# Antibody loop replacements against methylmalonyl-CoA mutase

The antibody Fv covers a surface of methylmalonyl-CoA mutase built from helices, loops and short stretches of strand, where acidic side chains lie among nonpolar ones.

Target: MSEDSTRNVRCLVAKVGLDGHDRGAHVITRAFRDAGFEVIYSGLHKAPDEIVQAAVQEDVDVLGISILSGAHNTLVPKIIEGLAEYDAAEDTLVIVGGIIPDEDRADLEAAGVDAIFGPGTPMADTISFIESNAPHRD

Starting Fv: VH: QVQLVQSGAEVKKPGASVKVSCKASGYNFRFNYMHWVRQAPGQGLEWMGYIYPLDGYTEYNQKFKDRVTMTRDTSTSTVYMELSSLRSEDTAVYYCARLGVRRRSLDYWGQGTLVTVSS VL: DVVMTQSPLSLPVTLGQPASISCRSSQSVLLFERINLLHWFQQRPGQSPRRLIYKASNRASGVPDRFSGSGSGTDFTLKISRVEAEDVGVYYCSQSRKLPYTFGGGTKVEIK

Modelled complex:
Amino acid sequence: MSEDSTRNVRCLVAKVGLDGHDRGAHVITRAFRDAGFEVIYSGLHKAPDEIVQAAVQEDVDVLGISILSGAHNTLVPKIIEGLAEYDAAEDTLVIVGGIIPDEDRADLEAAGVDAIFGPGTPMADTISFIESNAPHRD
Amino acid sequence: QVQLVQSGAEVKKPGASVKVSCKASGYNFRFNYMHWVRQAPGQGLEWMGYIYPLDGYTEYNQKFKDRVTMTRDTSTSTVYMELSSLRSEDTAVYYCARLGVRRRSLDYWGQGTLVTVSS
Amino acid sequence: DVVMTQSPLSLPVTLGQPASISCRSSQSVLLFERINLLHWFQQRPGQSPRRLIYKASNRASGVPDRFSGSGSGTDFTLKISRVEAEDVGVYYCSQSRKLPYTFGGGTKVEIK
Repeated sequence: MSEDSTRNVRCLVAKVGLDGHDRGAHVITRAFRDAGFEVIYSGLHKAPDEIVQAAVQEDVDVLGISILSGAHNTLVPKIIEGLAEYDAAEDTLVIVGGIIPDEDRADLEAAGVDAIFGPGTPMADTISFIESNAPHRD
Repeated sequence: QVQLVQSGAEVKKPGASVKVSCKASGYNFRFNYMHWVRQAPGQGLEWMGYIYPLDGYTEYNQKFKDRVTMTRDTSTSTVYMELSSLRSEDTAVYYCARLGVRRRSLDYWGQGTLVTVSS
Repeated sequence: DVVMTQSPLSLPVTLGQPASISCRSSQSVLLFERINLLHWFQQRPGQSPRRLIYKASNRASGVPDRFSGSGSGTDFTLKISRVEAEDVGVYYCSQSRKLPYTFGGGTKVEIK
């Protein structure tokens, strides 16, 4: 309401792995745009390096990684490590969405993931999390 | 303002269980991991585990191996830590502490709950 | 487990003089060789711990600028540039790089 900042939160919604379905990512992208975020969608079948490059080049505040393939233990750490190589890890809120087994959650947190949202998480919770925790650049 | 208010002191006999509560206010309870840390008298700090209130996910220190259970009630913004099969060495002050999302450090602590285990 | 070793265990200091506390970890606490997941807490007598420094060198909100942290990887230092009476208490380092999170044994700061 009175949360207008000097700039809008900029999000990259990324789909990694070999999953050919992007309907969920488009739903997320639309919901984030409706919430007032500036949203970039990576497209399908992106490698970690491509996602890192997009996040750095677009100077995003939030990276939302959509996972349906189960490759999260390999791909997500590579992405966050890549952000760190460009000194972007401290400035980027990293969210992972999808089906993440409980046994993998601690490892993803240790790798630098800021939040993990399962498929049952309401979109409003994801949006509220971003509003509360996105980095601010005055 | 962020506050964490814990339940009062308890005296227990060996073999009993204790359940300590921690009520959170001043922030969105669901979005921060809540940790439990204990401190035996005159000793240092010992990490016990955490719960993520959004979905109830927990991780426990292996040392407390099947004796600790953490739960939450999102309607009251409260987490609980239950420690069973109490021993005299479990006498300690038990703290809840919130994990800051970006800082990955325990930024706000409850006032502590003394649990005394004696015969 | 990552073992955190503090020294000294007891640190009597003269009011107004500097104090320095060392913390060493048995394994690196760096994430991506860049981000030190090492934090400092103060516990005044009879109180809960209070966060002073996060990620090795960042002062928490409300912490006076006489407190500073430095170091990387396995070796870290907390400094108080001019000790005040309110700084009496026990100081703990902590790592959040690996589970279980672990704390140093503490350094008791006293005015002599």

The structures are models, and every effect on binding comes from calculation rather than experiment. Numbering is sequential along each chain, not an antibody scheme. Each step is compared with the parent sequence, the best design so far.

## Step 1: heavy-chain L99I and V101A

Heavy-chain L99I with V101A is predicted to be strongly deleterious. In CDR-H3, the leucine only grazes target E109, while the valine rests against target D114, F129 and N133. Alanine would fill less of that space, but the variant cannot be placed reliably, so the cause is uncertain.

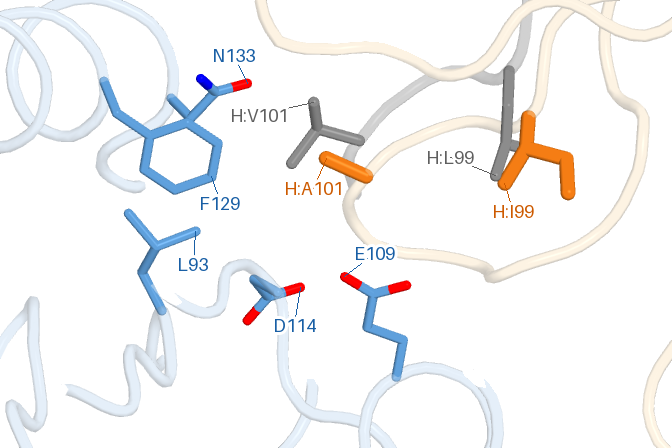
Heavy-chain L99I and V101A near target E109, F129 and N133, with old side chains gray, new ones orange and target residues blue. Dashes in these pictures mark polar contacts in a single prediction; the description keeps to bonds found in a majority of the models.

## Step 2: heavy-chain R102F, light-chain F32N

Heavy-chain R102F with light-chain F32N is a poorer predicted binder. The new phenylalanine trades arginine's hydrogen bonds to the target E90 and T92 backbone for contact with T92, L93 and P135. The small, polar asparagine keeps target E81 but abandons nonpolar I80, A84 and A111, a plausible cost.

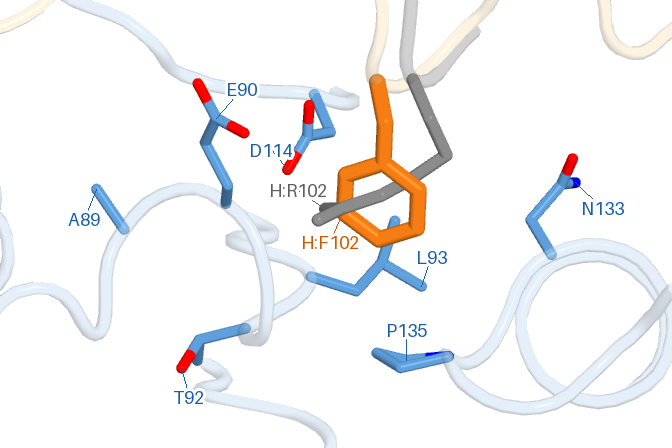
Heavy-chain R102F near target E90, T92, L93 and P135.

## Step 3: heavy-chain Y33D and D55E

Together, heavy-chain Y33D and D55E underperform in silico. The pose shifts, and the new aspartate pairs with target R105 where tyrosine lay against E109. The longer glutamate loses its predecessor's R105 salt bridge and approaches target D102, where like charges probably repel.

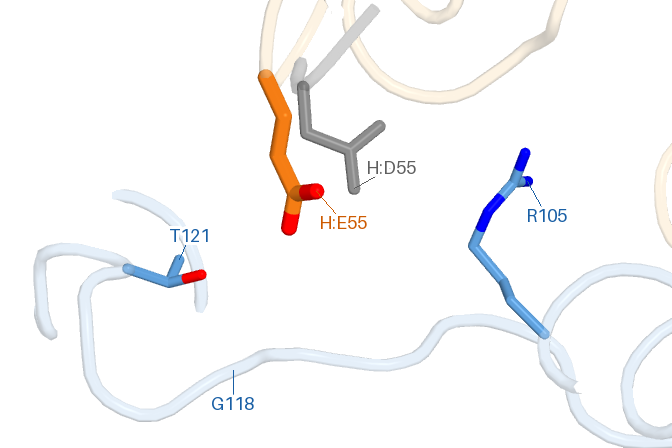
Heavy-chain D55E near target R105.

## Step 4: heavy-chain Y57L and V101Y

Heavy-chain Y57L plus V101Y is computed to be unfavorable. In a shifted pose, leucine retains target R105 but loses the contact and backbone hydrogen bond with D102. The bulky new tyrosine keeps target D114 while leaving F129 and N133. Either loss could matter.

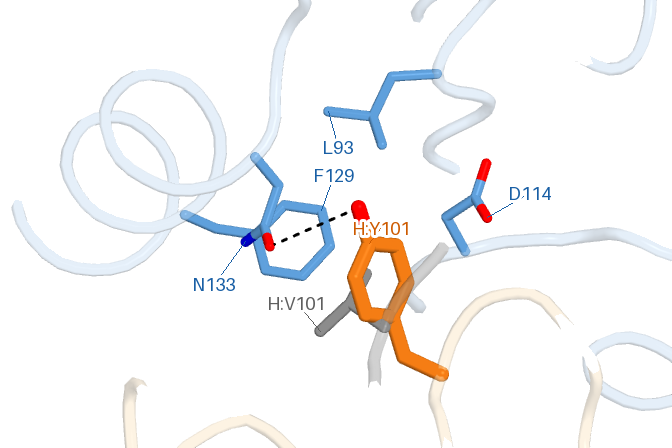
Heavy-chain V101Y near target D114, F129 and N133.

## Step 5: heavy-chain Y50W, light-chain I35R

Heavy-chain Y50W with light-chain I35R gives a predicted gain. Tryptophan sits against target A106, giving up tyrosine's hydrogen bond to E109, which now forms a salt bridge with heavy-chain R104. The new arginine pairs with target E90, which isoleucine only brushed. Their contributions cannot be separated here, and both enter the parent sequence.

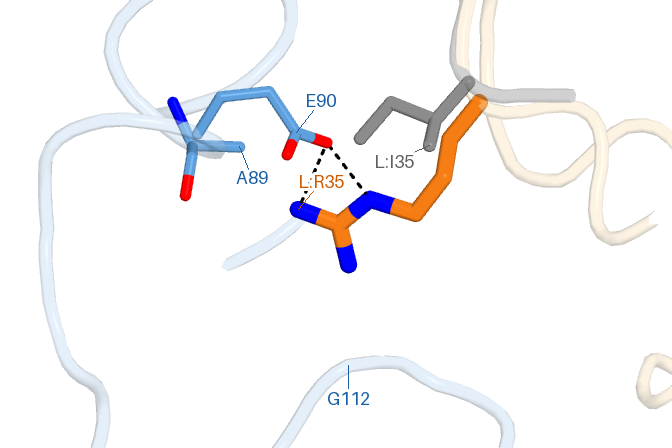
Light-chain I35R near target A89 and E90.

## Step 6: heavy-chain F31R

Heavy-chain F31R alone brings a large predicted loss. The CDR-H1 phenylalanine lies against target D125, S128 and F129, and the variant has no dependable pose. Despite the nearby aspartate, this site appears to prefer a hydrophobic side chain to a positive one.

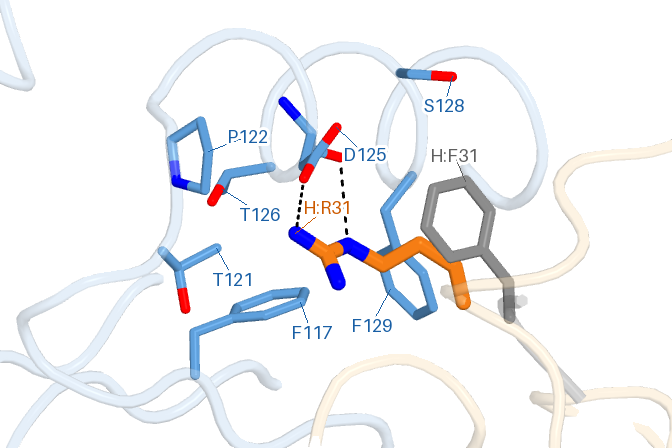
Heavy-chain F31R near target D125, S128 and F129.

## Step 7: heavy-chain F31L and R102L

Heavy-chain F31L with R102L outperforms the parent sequence in silico. Heavy-chain L31 preserves the ring's contacts, consistent with a hydrophobic preference. Heavy-chain L102 sheds arginine's backbone hydrogen bonds and its salt bridge to target D114, lying against L93 and P135 instead. Light-chain R35 and R97 also gain hydrogen bonds to the target backbone. Both replacements carry forward, with the credit unresolved.

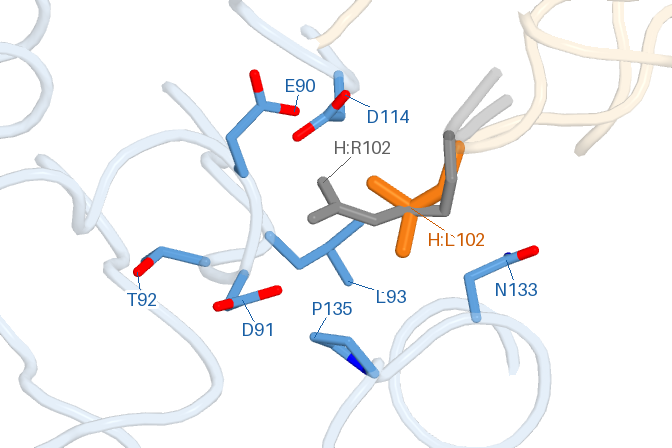
Heavy-chain R102L near target L93, D114 and P135.

## Step 8: heavy-chain L54F and Y57R

Combining heavy-chain L54F and Y57R is computed to be highly unfavorable. In the parent's CDR-H2, leucine touches target F117, while tyrosine lies along D102 and R105 and hydrogen-bonds to the A106 backbone. Crowding at F117 or repulsion from R105 is conceivable, but no trustworthy pose emerges.

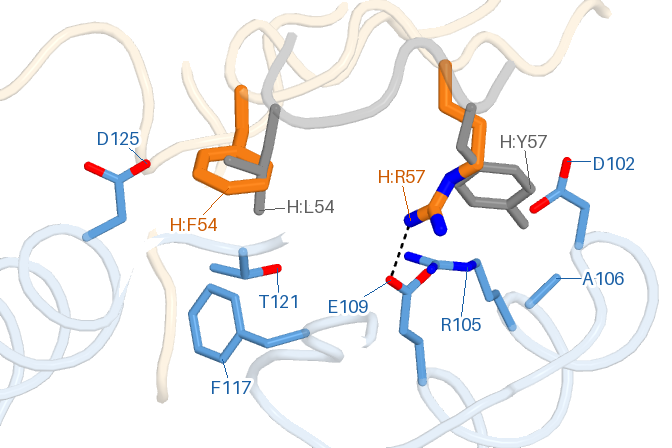
Heavy-chain L54F and Y57R near target F117, D102, R105 and A106.

## Step 9: heavy-chain Y57N

Heavy-chain Y57N is a much poorer predicted binder. Its placement is unresolved, but this single replacement isolates the tyrosine's importance. Asparagine can hydrogen-bond, yet probably lacks the reach and broad face to span target D102, R105 and A106.

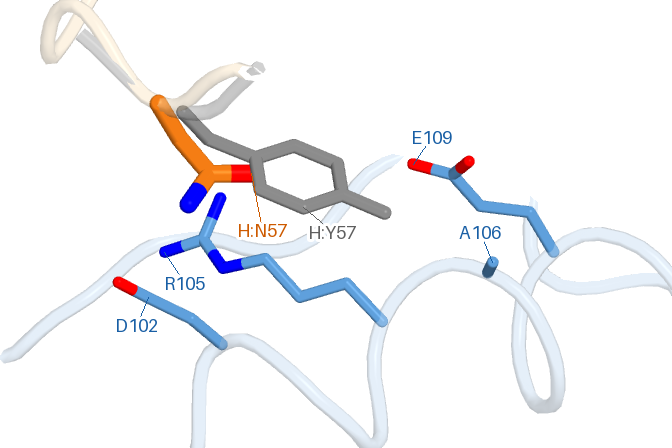
Heavy-chain Y57N near target D102, R105 and A106.

## Step 10: heavy-chain R30K and L102G

Heavy-chain R30K with L102G underperforms badly in silico. Lysine maintains the salt bridge to target D125. Glycine loses target L93 and P135 and only skims D114, and the light-chain hydrogen bonds gained in step 7 disappear. The missing side chain and added loop flexibility are the likelier culprits.

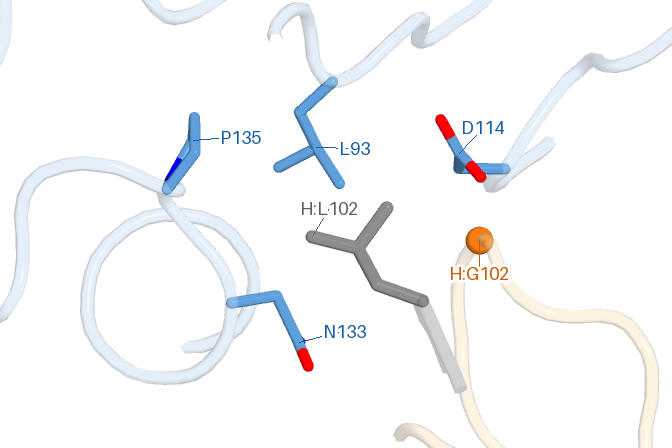
Heavy-chain L102G near target L93, D114 and P135.

## Step 11: heavy-chain N28Q and Y57S

Heavy-chain N28Q plus Y57S is predicted to be severely deleterious, and the complex cannot be modelled with confidence. The parent's asparagine hydrogen-bonds to target D125, which a longer amide might disturb. Given step 9, removing the ring beside target D102 and R105 may be explanation enough.

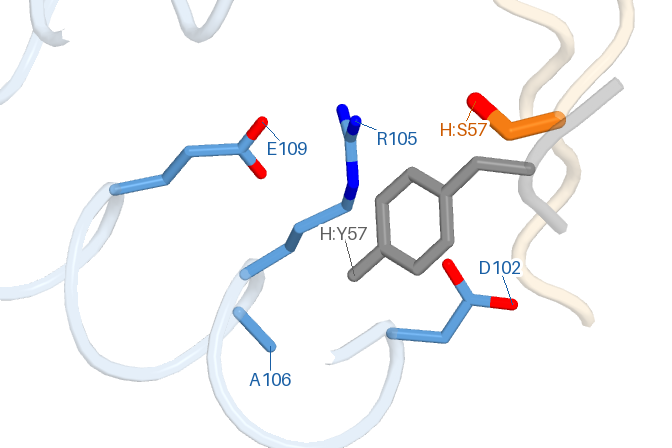
Heavy-chain Y57S near target D102, R105 and A106.

## Step 12: heavy-chain L102R, light-chain F32W

Heavy-chain L102R with light-chain F32W is predicted to be beneficial. The restored arginine regains its hydrogen bond to the target E90 backbone and its D114 salt bridge. Tryptophan keeps phenylalanine's contacts with target I80, A84 and A89 and extends to G112, suggesting fuller coverage of that nonpolar patch. Either could help, and both join the parent sequence.

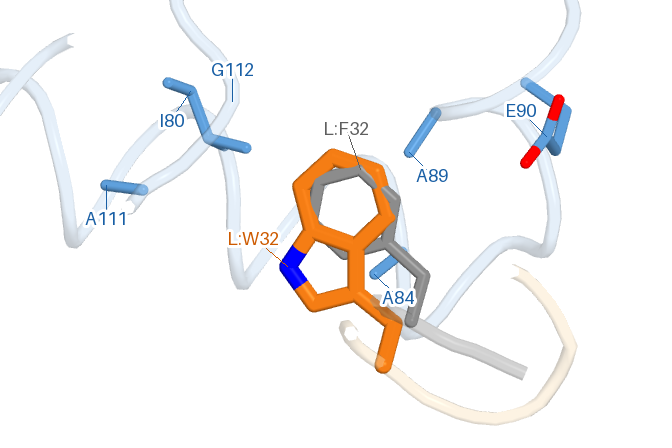
Light-chain F32W near target I80, A84, A89 and G112.

## Step 13: heavy-chain Y57E, light-chain R34Y

Heavy-chain Y57E with light-chain R34Y produces a steep predicted loss. Glutamate would put negative charge near target D102 in place of the ring, and tyrosine cannot reproduce arginine's salt bridge to target D87. Without a credible pose, both explanations remain inferences.

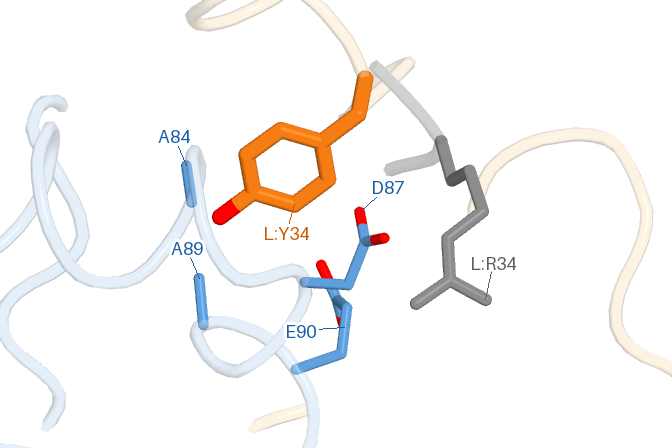
Light-chain R34Y near target D87.

## Step 14: heavy-chain V101T and R104D

Heavy-chain V101T with R104D is computed to be unfavorable. Threonine, valine's polar look-alike, hydrogen-bonds to target N133 but loses F129. Aspartate drops arginine's hydrogen bond to the target E109 backbone and finds no lasting partner, perhaps because the surroundings are acidic. Light-chain K55 also loses its salt bridge to target E90.

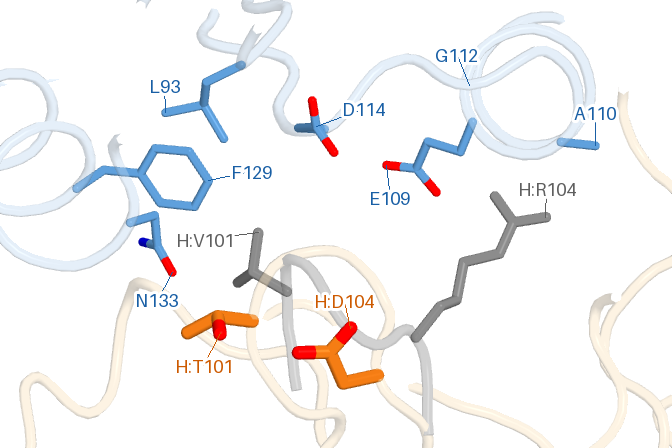
Heavy-chain V101T and R104D near target E109, F129 and N133.

## Step 15: heavy-chain Y57L and V101N

Heavy-chain Y57L with V101N is a far poorer predicted binder, with no convincing pose. It removes the ring beside target D102 and R105 and makes the residue facing F129 and N133 polar. Both positions have figured in earlier losses, so neither takes sole blame.

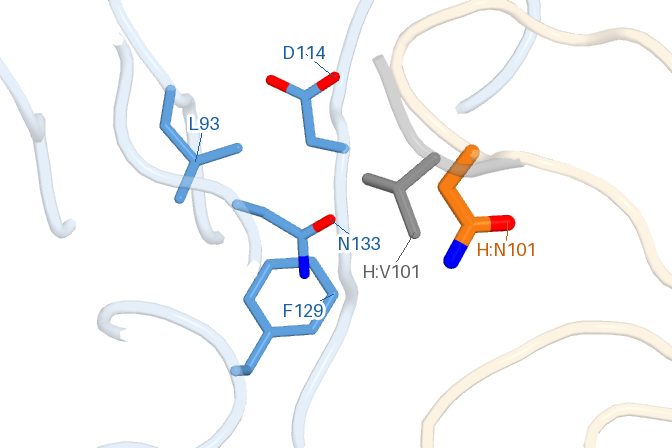
Heavy-chain V101N, laid onto the parent's pose, near target F129 and N133.

## Step 16: light-chain R35I

Light-chain R35I, a reversion, is computed to be favorable and is kept. Isoleucine still touches target E90, without the salt bridge. Meanwhile heavy-chain R104 gains a salt bridge to target D114 and a hydrogen bond to the G112 backbone, which may more than compensate. This hints that heavy-chain Y50W drove step 5, although the background has since changed.

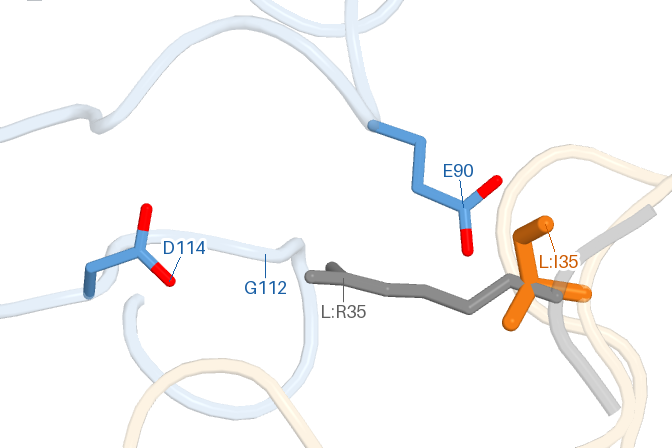
Light-chain R35I near target E90, G112 and D114.

## The resulting design

The step 16 design is the best overall, a far better predicted binder than the start, with a confidently modelled interface. Its net replacements are heavy-chain F31L and Y50W and light-chain F32W.

Final Fv: VH: QVQLVQSGAEVKKPGASVKVSCKASGYNFRLNYMHWVRQAPGQGLEWMGWIYPLDGYTEYNQKFKDRVTMTRDTSTSTVYMELSSLRSEDTAVYYCARLGVRRRSLDYWGQGTLVTVSS VL: DVVMTQSPLSLPVTLGQPASISCRSSQSVLLWERINLLHWFQQRPGQSPRRLIYKASNRASGVPDRFSGSGSGTDFTLKISRVEAEDVGVYYCSQSRKLPYTFGGGTKVEIK

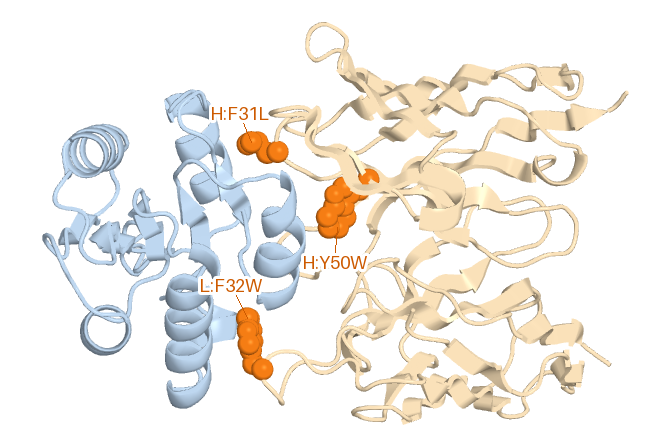
The final complex, with the target pale blue, the binder pale orange and side chains that differ from the start as orange spheres.

## What this target wants

The predictions favor hydrophobic side chains on the nonpolar patches: heavy-chain L31 against target F117 and F129, heavy-chain V101 against F129 and N133, and light-chain W32 over I80, A84 and A89. They favor tyrosine at heavy-chain 57, along target D102, R105 and A106. Heavy-chain W50 is retained, though its final contacts do not explain a benefit.

Around these, the best model matches charges: heavy-chain R30 with target D125, heavy-chain D55 with R105, heavy-chain R104 with D114, light-chain R34 with D87 and light-chain K55 with E90. Heavy-chain 102 appears to need a substantial side chain, with arginine and leucine both featuring in predicted gains.

The models argue against arginine at heavy-chain 31 and against replacing heavy-chain Y57. On evidence from paired replacements only, they also discourage altering heavy-chain V101, glycine at heavy-chain 102, aspartate at heavy-chain 104 and a small polar residue at light-chain 32. Nor is every available salt bridge worth making: beside target E90, isoleucine at light-chain 35 is ultimately predicted to beat arginine.